Scientist: The target is a DUF982 domain-containing protein from Rhizobium: MQWWKQPVIIKTNRLGERMVIESTEGATDFLLSHWPQNSSGYAFTAAKVVLLEAFDGKRQWPDARQALIAALNEANIAFSEG

The binder is an antibody Fv, starting as: VH: QVQLQQSGPGLVKPSGTLSLTCAVSGASISGGAWWSWVRQSPGRGLEWIGGIFFSVMIKYSPSLKSRVTMSVDQPKNQFSLHLTSVTAADTAVYYCARLEGRTVYWGQGTLVTVSS VL: DIQLTQSPSSLSVSVGDRVTITCRASQAIDFNLAWYQQKPGKAPKLLLYAADKLQSGVPSRFSGSGSGTDFTLTISSLQPEDFATYYCQHQNGLPFFGGGTKVEIK

The predicted pose of the binder on its target:
Amino acid sequence: MQWWKQPVIIKTNRLGERMVIESTEGATDFLLSHWPQNSSGYAFTAAKVVLLEAFDGKRQWPDARQALIAALNEANIAFSEG
Amino acid sequence: QVQLQQSGPGLVKPSGTLSLTCAVSGASISGGAWWSWVRQSPGRGLEWIGGIFFSVMIKYSPSLKSRVTMSVDQPKNQFSLHLTSVTAADTAVYYCARLEGRTVYWGQGTLVTVSS
Amino acid sequence: DIQLTQSPSSLSVSVGDRVTITCRASQAIDFNLAWYQQKPGKAPKLLLYAADKLQSGVPSRFSGSGSGTDFTLTISSLQPEDFATYYCQHQNGLPFFGGGTKVEIK
Repeated sequence: MQWWKQPVIIKTNRLGERMVIESTEGATDFLLSHWPQNSSGYAFTAAKVVLLEAFDGKRQWPDARQALIAALNEANIAFSEG
Repeated sequence: QVQLQQSGPGLVKPSGTLSLTCAVSGASISGGAWWSWVRQSPGRGLEWIGGIFFSVMIKYSPSLKSRVTMSVDQPKNQFSLHLTSVTAADTAVYYCARLEGRTVYWGQGTLVTVSS
Repeated sequence: DIQLTQSPSSLSVSVGDRVTITCRASQAIDFNLAWYQQKPGKAPKLLLYAADKLQSGVPSRFSGSGSGTDFTLTISSLQPEDFATYYCQHQNGLPFFGGGTKVEIK
């Protein structure tokens, strides 16, 4: 589990709940299983690559977190930074 | 509640194949979790064997990589361990485990003895 | 591959003692270290994750510190239920365990 020192807290309209992302594994699961349809662009594609590299141990948690944030901003998904 | 129930033979002949299965209840194997095997012998302490993050990645311990295979049976909600060419050094208690977020669930443990 | 070296391999201690166990990584691992407690015949129990974060339900006498290569588990005042073997584990990349530290009654 690649833990993040600073979480990302996502509030999605589809789920009606907050999702706390505090690891690269959690970010990967959100991107692959909970991403809204038709909300994918350059930052989403870049985030998948960065998360897989971090998942493989080739990048550290700040890169993974920043990539998720860029994808969330691109998709206009509301979040807060812990 | 998530429960992990192990099954498989407790006795394996030298040069044979060790095969264990972990049946999962209370959670889907396709969920965002690591599904892992760990073993323990008196001479080695805890040893991580490998882990699966479903549909994303499989990792194996480099010291076992040439002899180990892990797999998922999604319809049965189970995952399995196969270790080939066993010797007395593979005698251990084997645990399956689920790591999801901060939570670790363990199987009951299976003593596997390699008879010499 | 990252190797974890625990020291000491065993301790003889008394109830009420302050116990310190160290784990050294062969390469920098940031804070990606867990500590487990294991009693005979039982599966390991997670105590700390991310070097210093206490798992739910773990008593506050357990604490962790360190980053990079040198990590410490501390038990501030040992209780009778704390006699066990303790393992560190790398939490990122390949999750190898340390060799363990057995904490025994003096």

Where does it sit?

Colleague: On the target's N-terminal loop, M1 to K5, loop residues E22 and Q60, and helical residues including E25, T28, D29, L32, F55 and W61. Numbering is sequential along each chain, and residues without a chain label are the target's. All structures and binding changes here come from computation, not laboratory measurement.

Scientist: Take heavy-chain W35L and V56R with light-chain Q91S. The tryptophan has no steady contact, the valine touches F55, and the glutamine hydrogen-bonds to M1, backbone to backbone. Is this likely to be harmful?

Colleague: No, it is predicted to be beneficial, and it becomes the template for further mutants. Light-chain S91 adds a hydrogen bond to M1's backbone, while neither heavy-chain replacement makes steady contact. Heavy-chain G32, F53 and F54 gain contacts with D29, T28 and L32, respectively. No single replacement can take the credit.

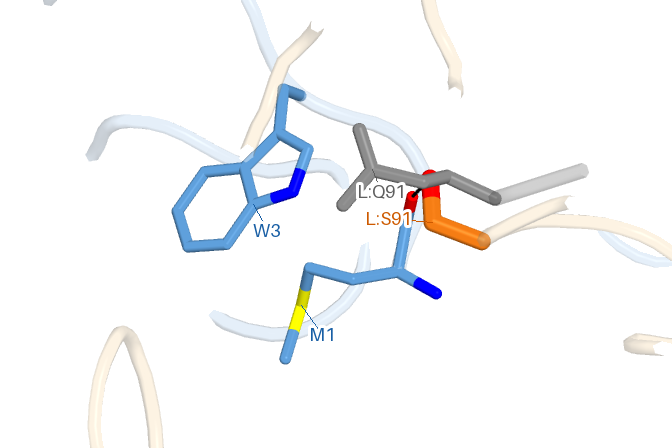
Light-chain Q91S beside M1 and W3, with the old side chain gray, the new one orange and target residues blue. These views use one predicted model apiece and draw its polar contacts as dashes; the discussion ignores those that don't recur across predictions.

Scientist: Light-chain A50 rests against W3, and light-chain N92 against M1 and Q2. Do A50Q and N92F impair predicted binding?

Colleague: Yes, predicted binding is greatly impaired. The glutamine still meets W3, but the phenylalanine lies against G57, R59 and Q60, and light-chain S91 loses its backbone-to-backbone bond with M1. The bulky ring may disturb the N-terminus's seating.

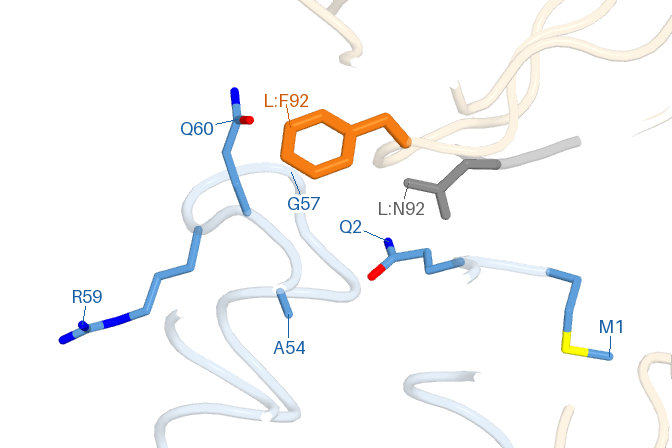
Light-chain N92F with M1, Q2, G57, R59 and Q60.

Scientist: Heavy-chain G101 in CDR-H3 only grazes M1 and W3. Would G101R hurt the grip?

Colleague: No, predicted binding holds steady, and the template stays. The arginine forms a salt bridge with E22, perhaps redundant because heavy-chain R102 already makes one.

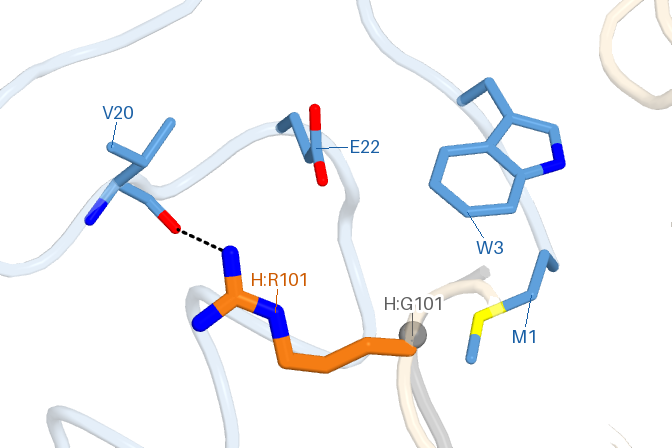
Heavy-chain G101R near M1, W3 and E22.

Scientist: Is heavy-chain G101V with light-chain F31L and N92Q expected to bind better? The glycine and asparagine sit as before, and the phenylalanine, in CDR-L1, contacts W3, K5 and W61.

Colleague: No, it is predicted to bind far worse. The valine packs against M1 and W3, but the leucine misses W61 and the glutamine makes only glancing contacts. Heavy-chain R102 leaves W3, and light-chain S91 loses its backbone-to-backbone bond. New polar contacts from light-chain D30 and N32 apparently cannot compensate.

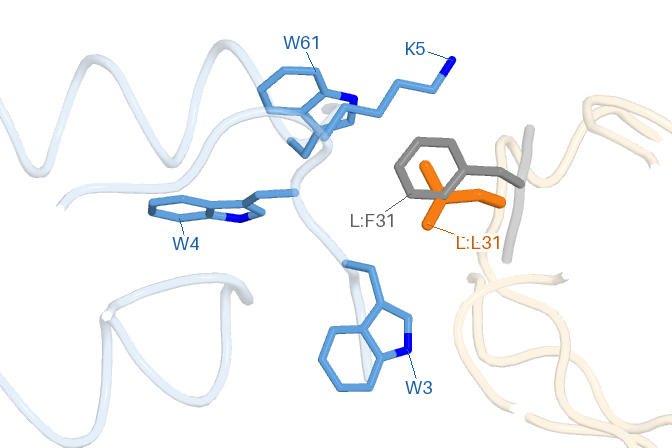
Light-chain F31L among W3, K5 and W61.

Scientist: Heavy-chain M57 leans on F55, and light-chain N92 on M1 and Q2. With M57I and N92D, does it hold on as well?

Colleague: Yes, and even better in the model, making this the template. The isoleucine keeps F55, and the aspartate hydrogen-bonds to Q2. A carboxylate is a good hydrogen-bond acceptor, though either replacement could contribute.

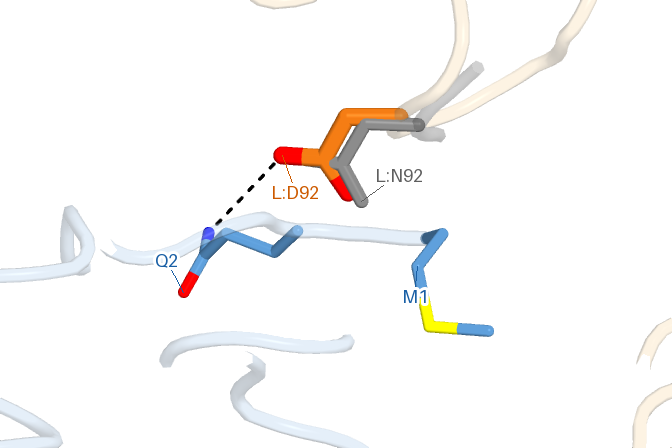
Light-chain N92D beside M1 and Q2.

Scientist: Is heavy-chain F54L with light-chain F31N and D92G worth synthesizing, judging by predicted affinity? The heavy-chain ring covers T28, D29 and L32, the light-chain ring W3, K5 and W61, and the aspartate bonds to Q2.

Colleague: No, it is predicted to bind worse. The leucine loses L32, the asparagine keeps only K5, and the glycine loses the Q2 bond. Salt bridges appear elsewhere, to D56 and K5, but seem not to repay those losses.

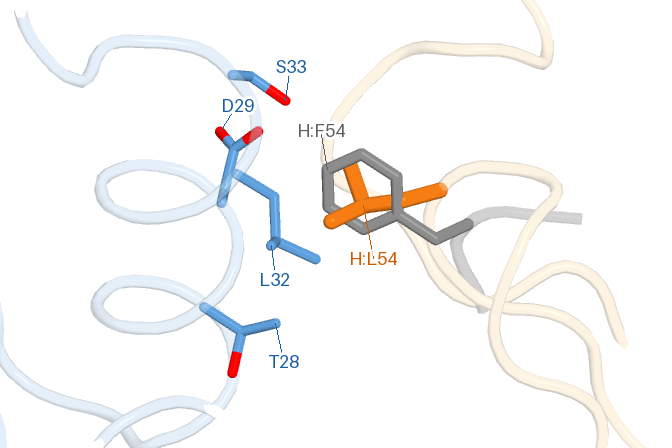
Heavy-chain F54L against T28, D29 and L32.

Scientist: In CDR-L3, light-chain S91 bonds to M1 and D92 to Q2. Are S91T and D92E together likely to be harmful?

Colleague: No, they are predicted to be neutral, so the template stands. These conservative replacements preserve the hydrogen bonds, and the threonine adds packing against M1.

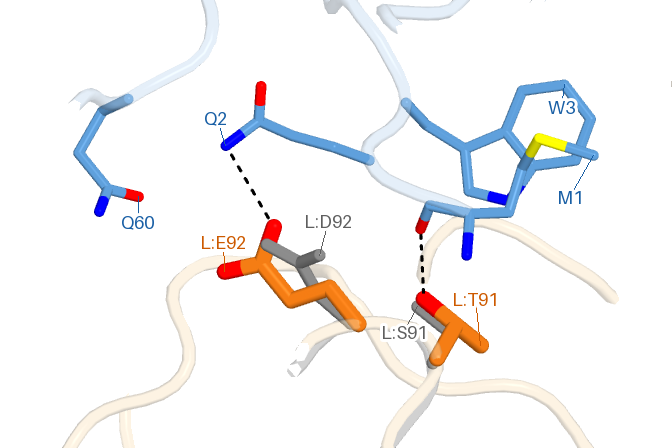
Light-chain S91T and D92E around M1, Q2 and W3.

Scientist: Does light-chain D92S alone, replacing Q2's partner, impair predicted binding?

Colleague: Yes, modelled binding is impaired. Serine makes no steady contact, probably being too short to reach Q2. With nothing else replaced, this supports a real role for the aspartate.

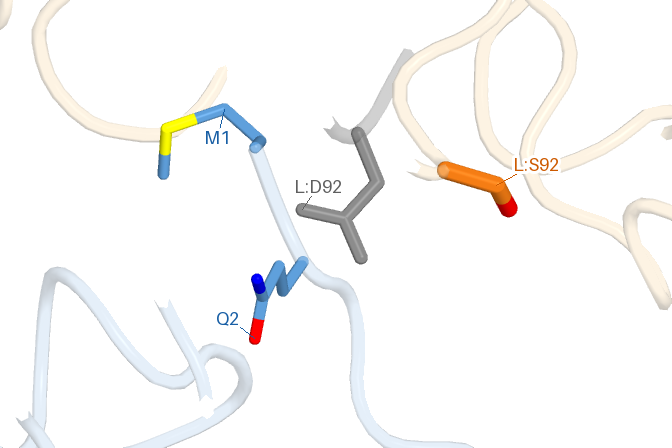
Light-chain D92S near M1 and Q2.

Scientist: Would heavy-chain F53D with light-chain D30E and F31L hurt the grip? The heavy-chain ring contacts E25, T28 and F55, the aspartate brushes W61, and the light-chain ring contacts W3, K5 and W61.

Colleague: Yes, predicted binding weakens sharply. The model cannot place this mutant reliably, so contacts offer no explanation. Removing two aromatic rings and putting negative charge near E25 are plausible causes.

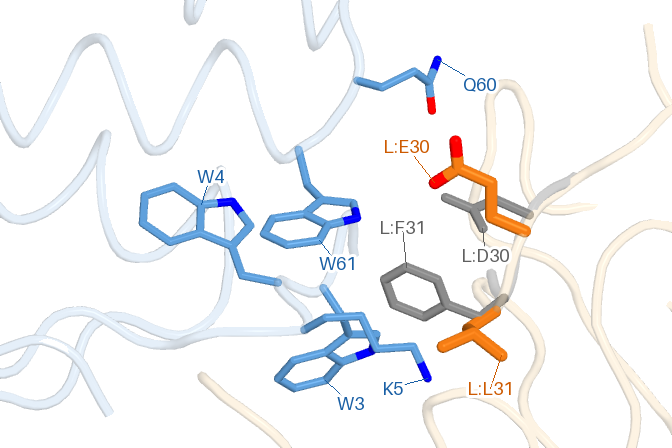
Light-chain D30E and F31L, overlaid on the template's pose, near W3, K5 and W61.

Scientist: Quick question: does light-chain D92E by itself, lengthening the side chain that bonds to Q2, improve computed binding?

Colleague: No, it is predicted to bind worse. The glutamate merely skims Q2 and Q60, so charge alone seems insufficient. It keeps the bond when paired with light-chain S91T, suggesting that its fit depends on its neighbor.

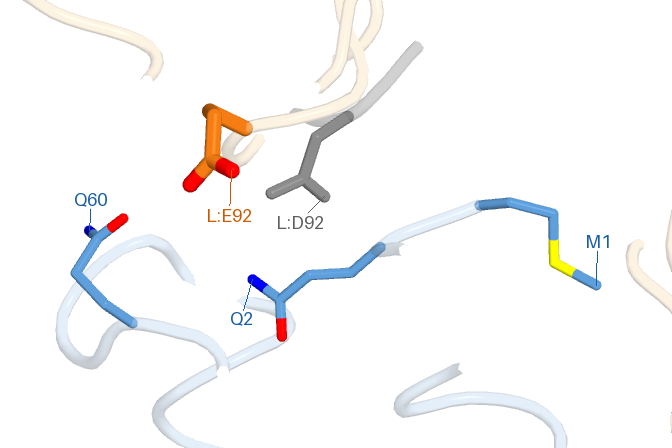
Light-chain D92E near Q2 and Q60.

Scientist: Light-chain N32 lies at the fringe of M1, Q2, W3 and Q60. Does N32Q hold on as well?

Colleague: Yes, and the prediction is better still, so this becomes the template. Glutamine packs against Q2 and W3 and hydrogen-bonds to W3's backbone. The extra methylene probably brings the amide comfortably within reach.

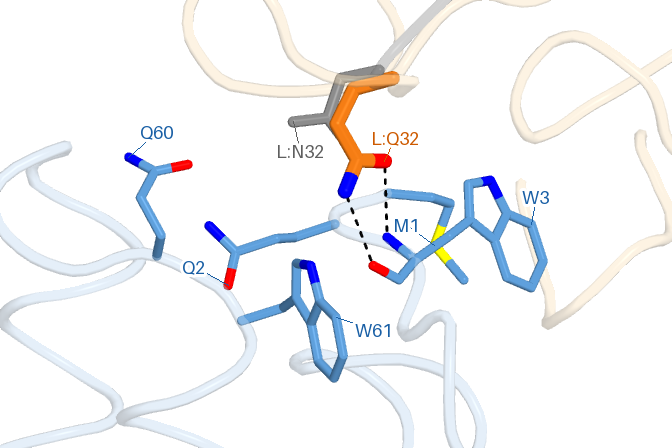
Light-chain N32Q beside Q2 and W3.

Scientist: Is light-chain S91Y worth making? The serine hydrogen-bonds to M1's backbone.

Colleague: No, it is expected to bind far worse. Tyrosine touches M1 without those bonds, and light-chain D92 loses Q2. The ring likely crowds the N-terminus out of position.

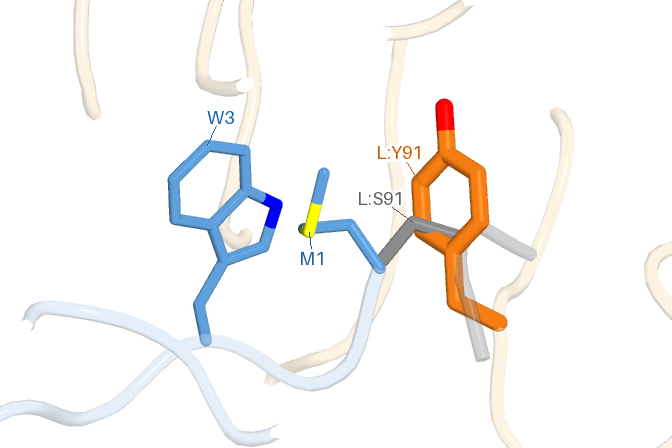
Light-chain S91Y with M1 and W3.

Scientist: Heavy-chain R102 lies against W3 and pairs with E22. Is R102Y, with light-chain S91H at the M1 contact, likely to be harmful?

Colleague: Yes, it is predicted to be very harmful. Tyrosine touches E22 but gives up the salt bridge and W3. Histidine contacts M1 and W3, yet the backbone-to-backbone bond goes and light-chain D92 again loses Q2. Both lost charge and added bulk may matter.

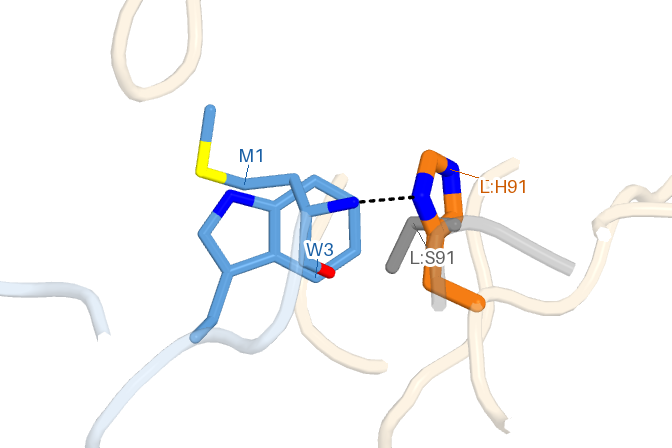
Light-chain S91H with M1 and W3.

Scientist: Do heavy-chain F53Q and F54S with light-chain S91A impair modelled binding? The CDR-H2 rings span E25, T28, D29, L32 and F55, while the serine holds M1.

Colleague: Yes, severely, in the prediction. The glutamine retains only F55, the new serine hardly reaches L32, and the alanine loses the M1 bonds. Heavy-chain W34 also loses its bond to E25. Both parts of the interface suffer, so blame cannot be assigned.

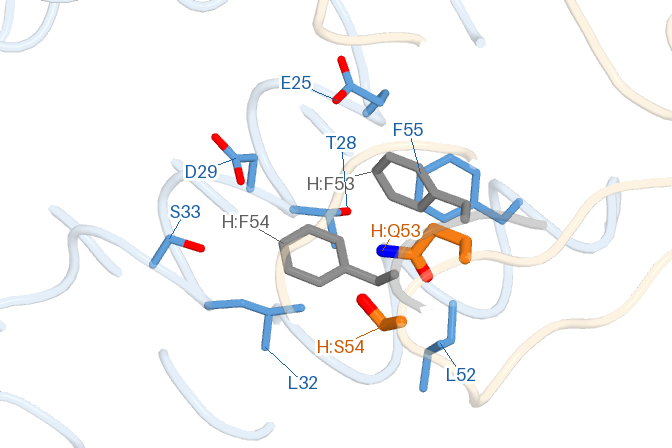
Heavy-chain F53Q and F54S facing E25, T28, L32 and F55.

Scientist: Would heavy-chain G101E with light-chain D92S hurt the grip? The glycine skirts M1 and W3, and the aspartate holds Q2.

Colleague: Yes, it is expected to weaken binding. The glutamate gains hydrogen bonds with W3, E22 and S23 but sits near E22's like charge. The serine makes no steady contact, and heavy-chain R102 leaves W3. Since light-chain D92S is unfavorable alone, the glutamate's share is unclear.

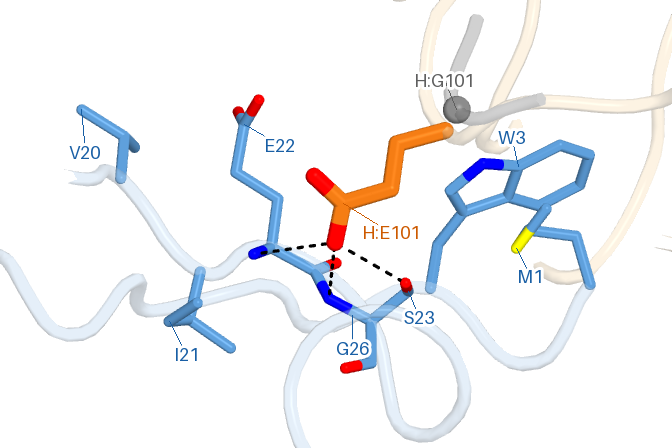
Heavy-chain G101E near W3, E22 and S23.

Scientist: Is heavy-chain F54L with light-chain F31H and D92G predicted to bind better? The old residues contact, respectively, T28, D29 and L32; W3, W4, K5 and W61; and Q2.

Colleague: No, modelled binding is worse. Histidine keeps all but W4 and bonds to W3's backbone, while the glycine's backbone bonds to Q2. But the leucine again misses L32, and heavy-chain G32 loses D29. Reduced packing may outweigh the new bonds.

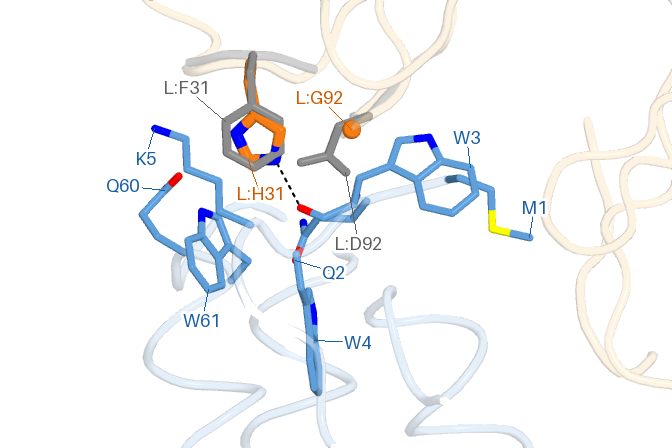
Light-chain F31H and D92G around Q2, W3, K5 and W61.

Scientist: With heavy-chain L99H and G101E plus light-chain D92N, does it hold on as well? The leucine has no steady contact, the glycine grazes M1 and W3, and the aspartate bonds to Q2.

Colleague: No, it is predicted to hold on less well. Histidine scarcely meets M1, glutamate again bonds to W3 and S23 while approaching E22's charge, and asparagine loses Q2. Light-chain S91's backbone-to-backbone bond also goes, as in the other heavy-chain G101E mutant, suggesting a shifted N-terminus.

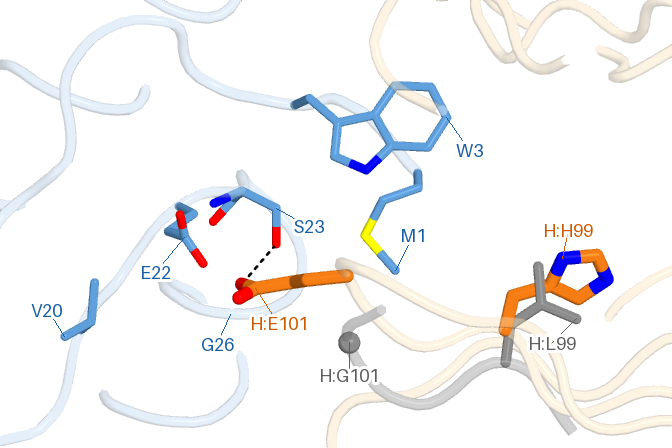
Heavy-chain L99H and G101E near M1, W3, E22 and S23.

Scientist: Which design comes out best?

Colleague: The template carrying heavy-chain W35L, V56R and M57I and light-chain N32Q, Q91S and N92D. Its modelled interface is confident, and its predicted binding far exceeds the starting design's. Its sequence is: VH: QVQLQQSGPGLVKPSGTLSLTCAVSGASISGGAWLSWVRQSPGRGLEWIGGIFFSRIIKYSPSLKSRVTMSVDQPKNQFSLHLTSVTAADTAVYYCARLEGRTVYWGQGTLVTVSS VL: DIQLTQSPSSLSVSVGDRVTITCRASQAIDFQLAWYQQKPGKAPKLLLYAADKLQSGVPSRFSGSGSGTDFTLTISSLQPEDFATYYCQHSDGLPFFGGGTKVEIK

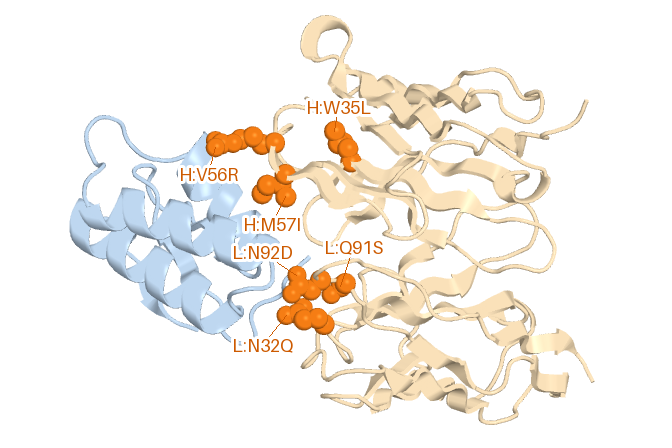
The final complex, target pale blue and binder pale orange, with side chains that differ from the start as orange spheres.

Scientist: What does this target want from a binder?

Colleague: The predictions favor precisely sized polar residues around its N-terminus: a small hydroxyl side chain at light-chain 91 for M1, aspartate at light-chain 92 for Q2, and glutamine at light-chain 32 for W3's backbone.

They also favor keeping light-chain F31 against W3, K5 and W61, heavy-chain W34, F53 and F54 over the helical surface, heavy-chain I57 on F55, and heavy-chain R102 between W3 and E22. That evidence is less direct, since it rests on contacts and combined replacements.

Avoid rings at light-chain 91 and probably 92, and be wary of shrinking the contacting phenylalanines or placing acids near E22 and E25. Extra salt bridges bring no reliable predicted gain.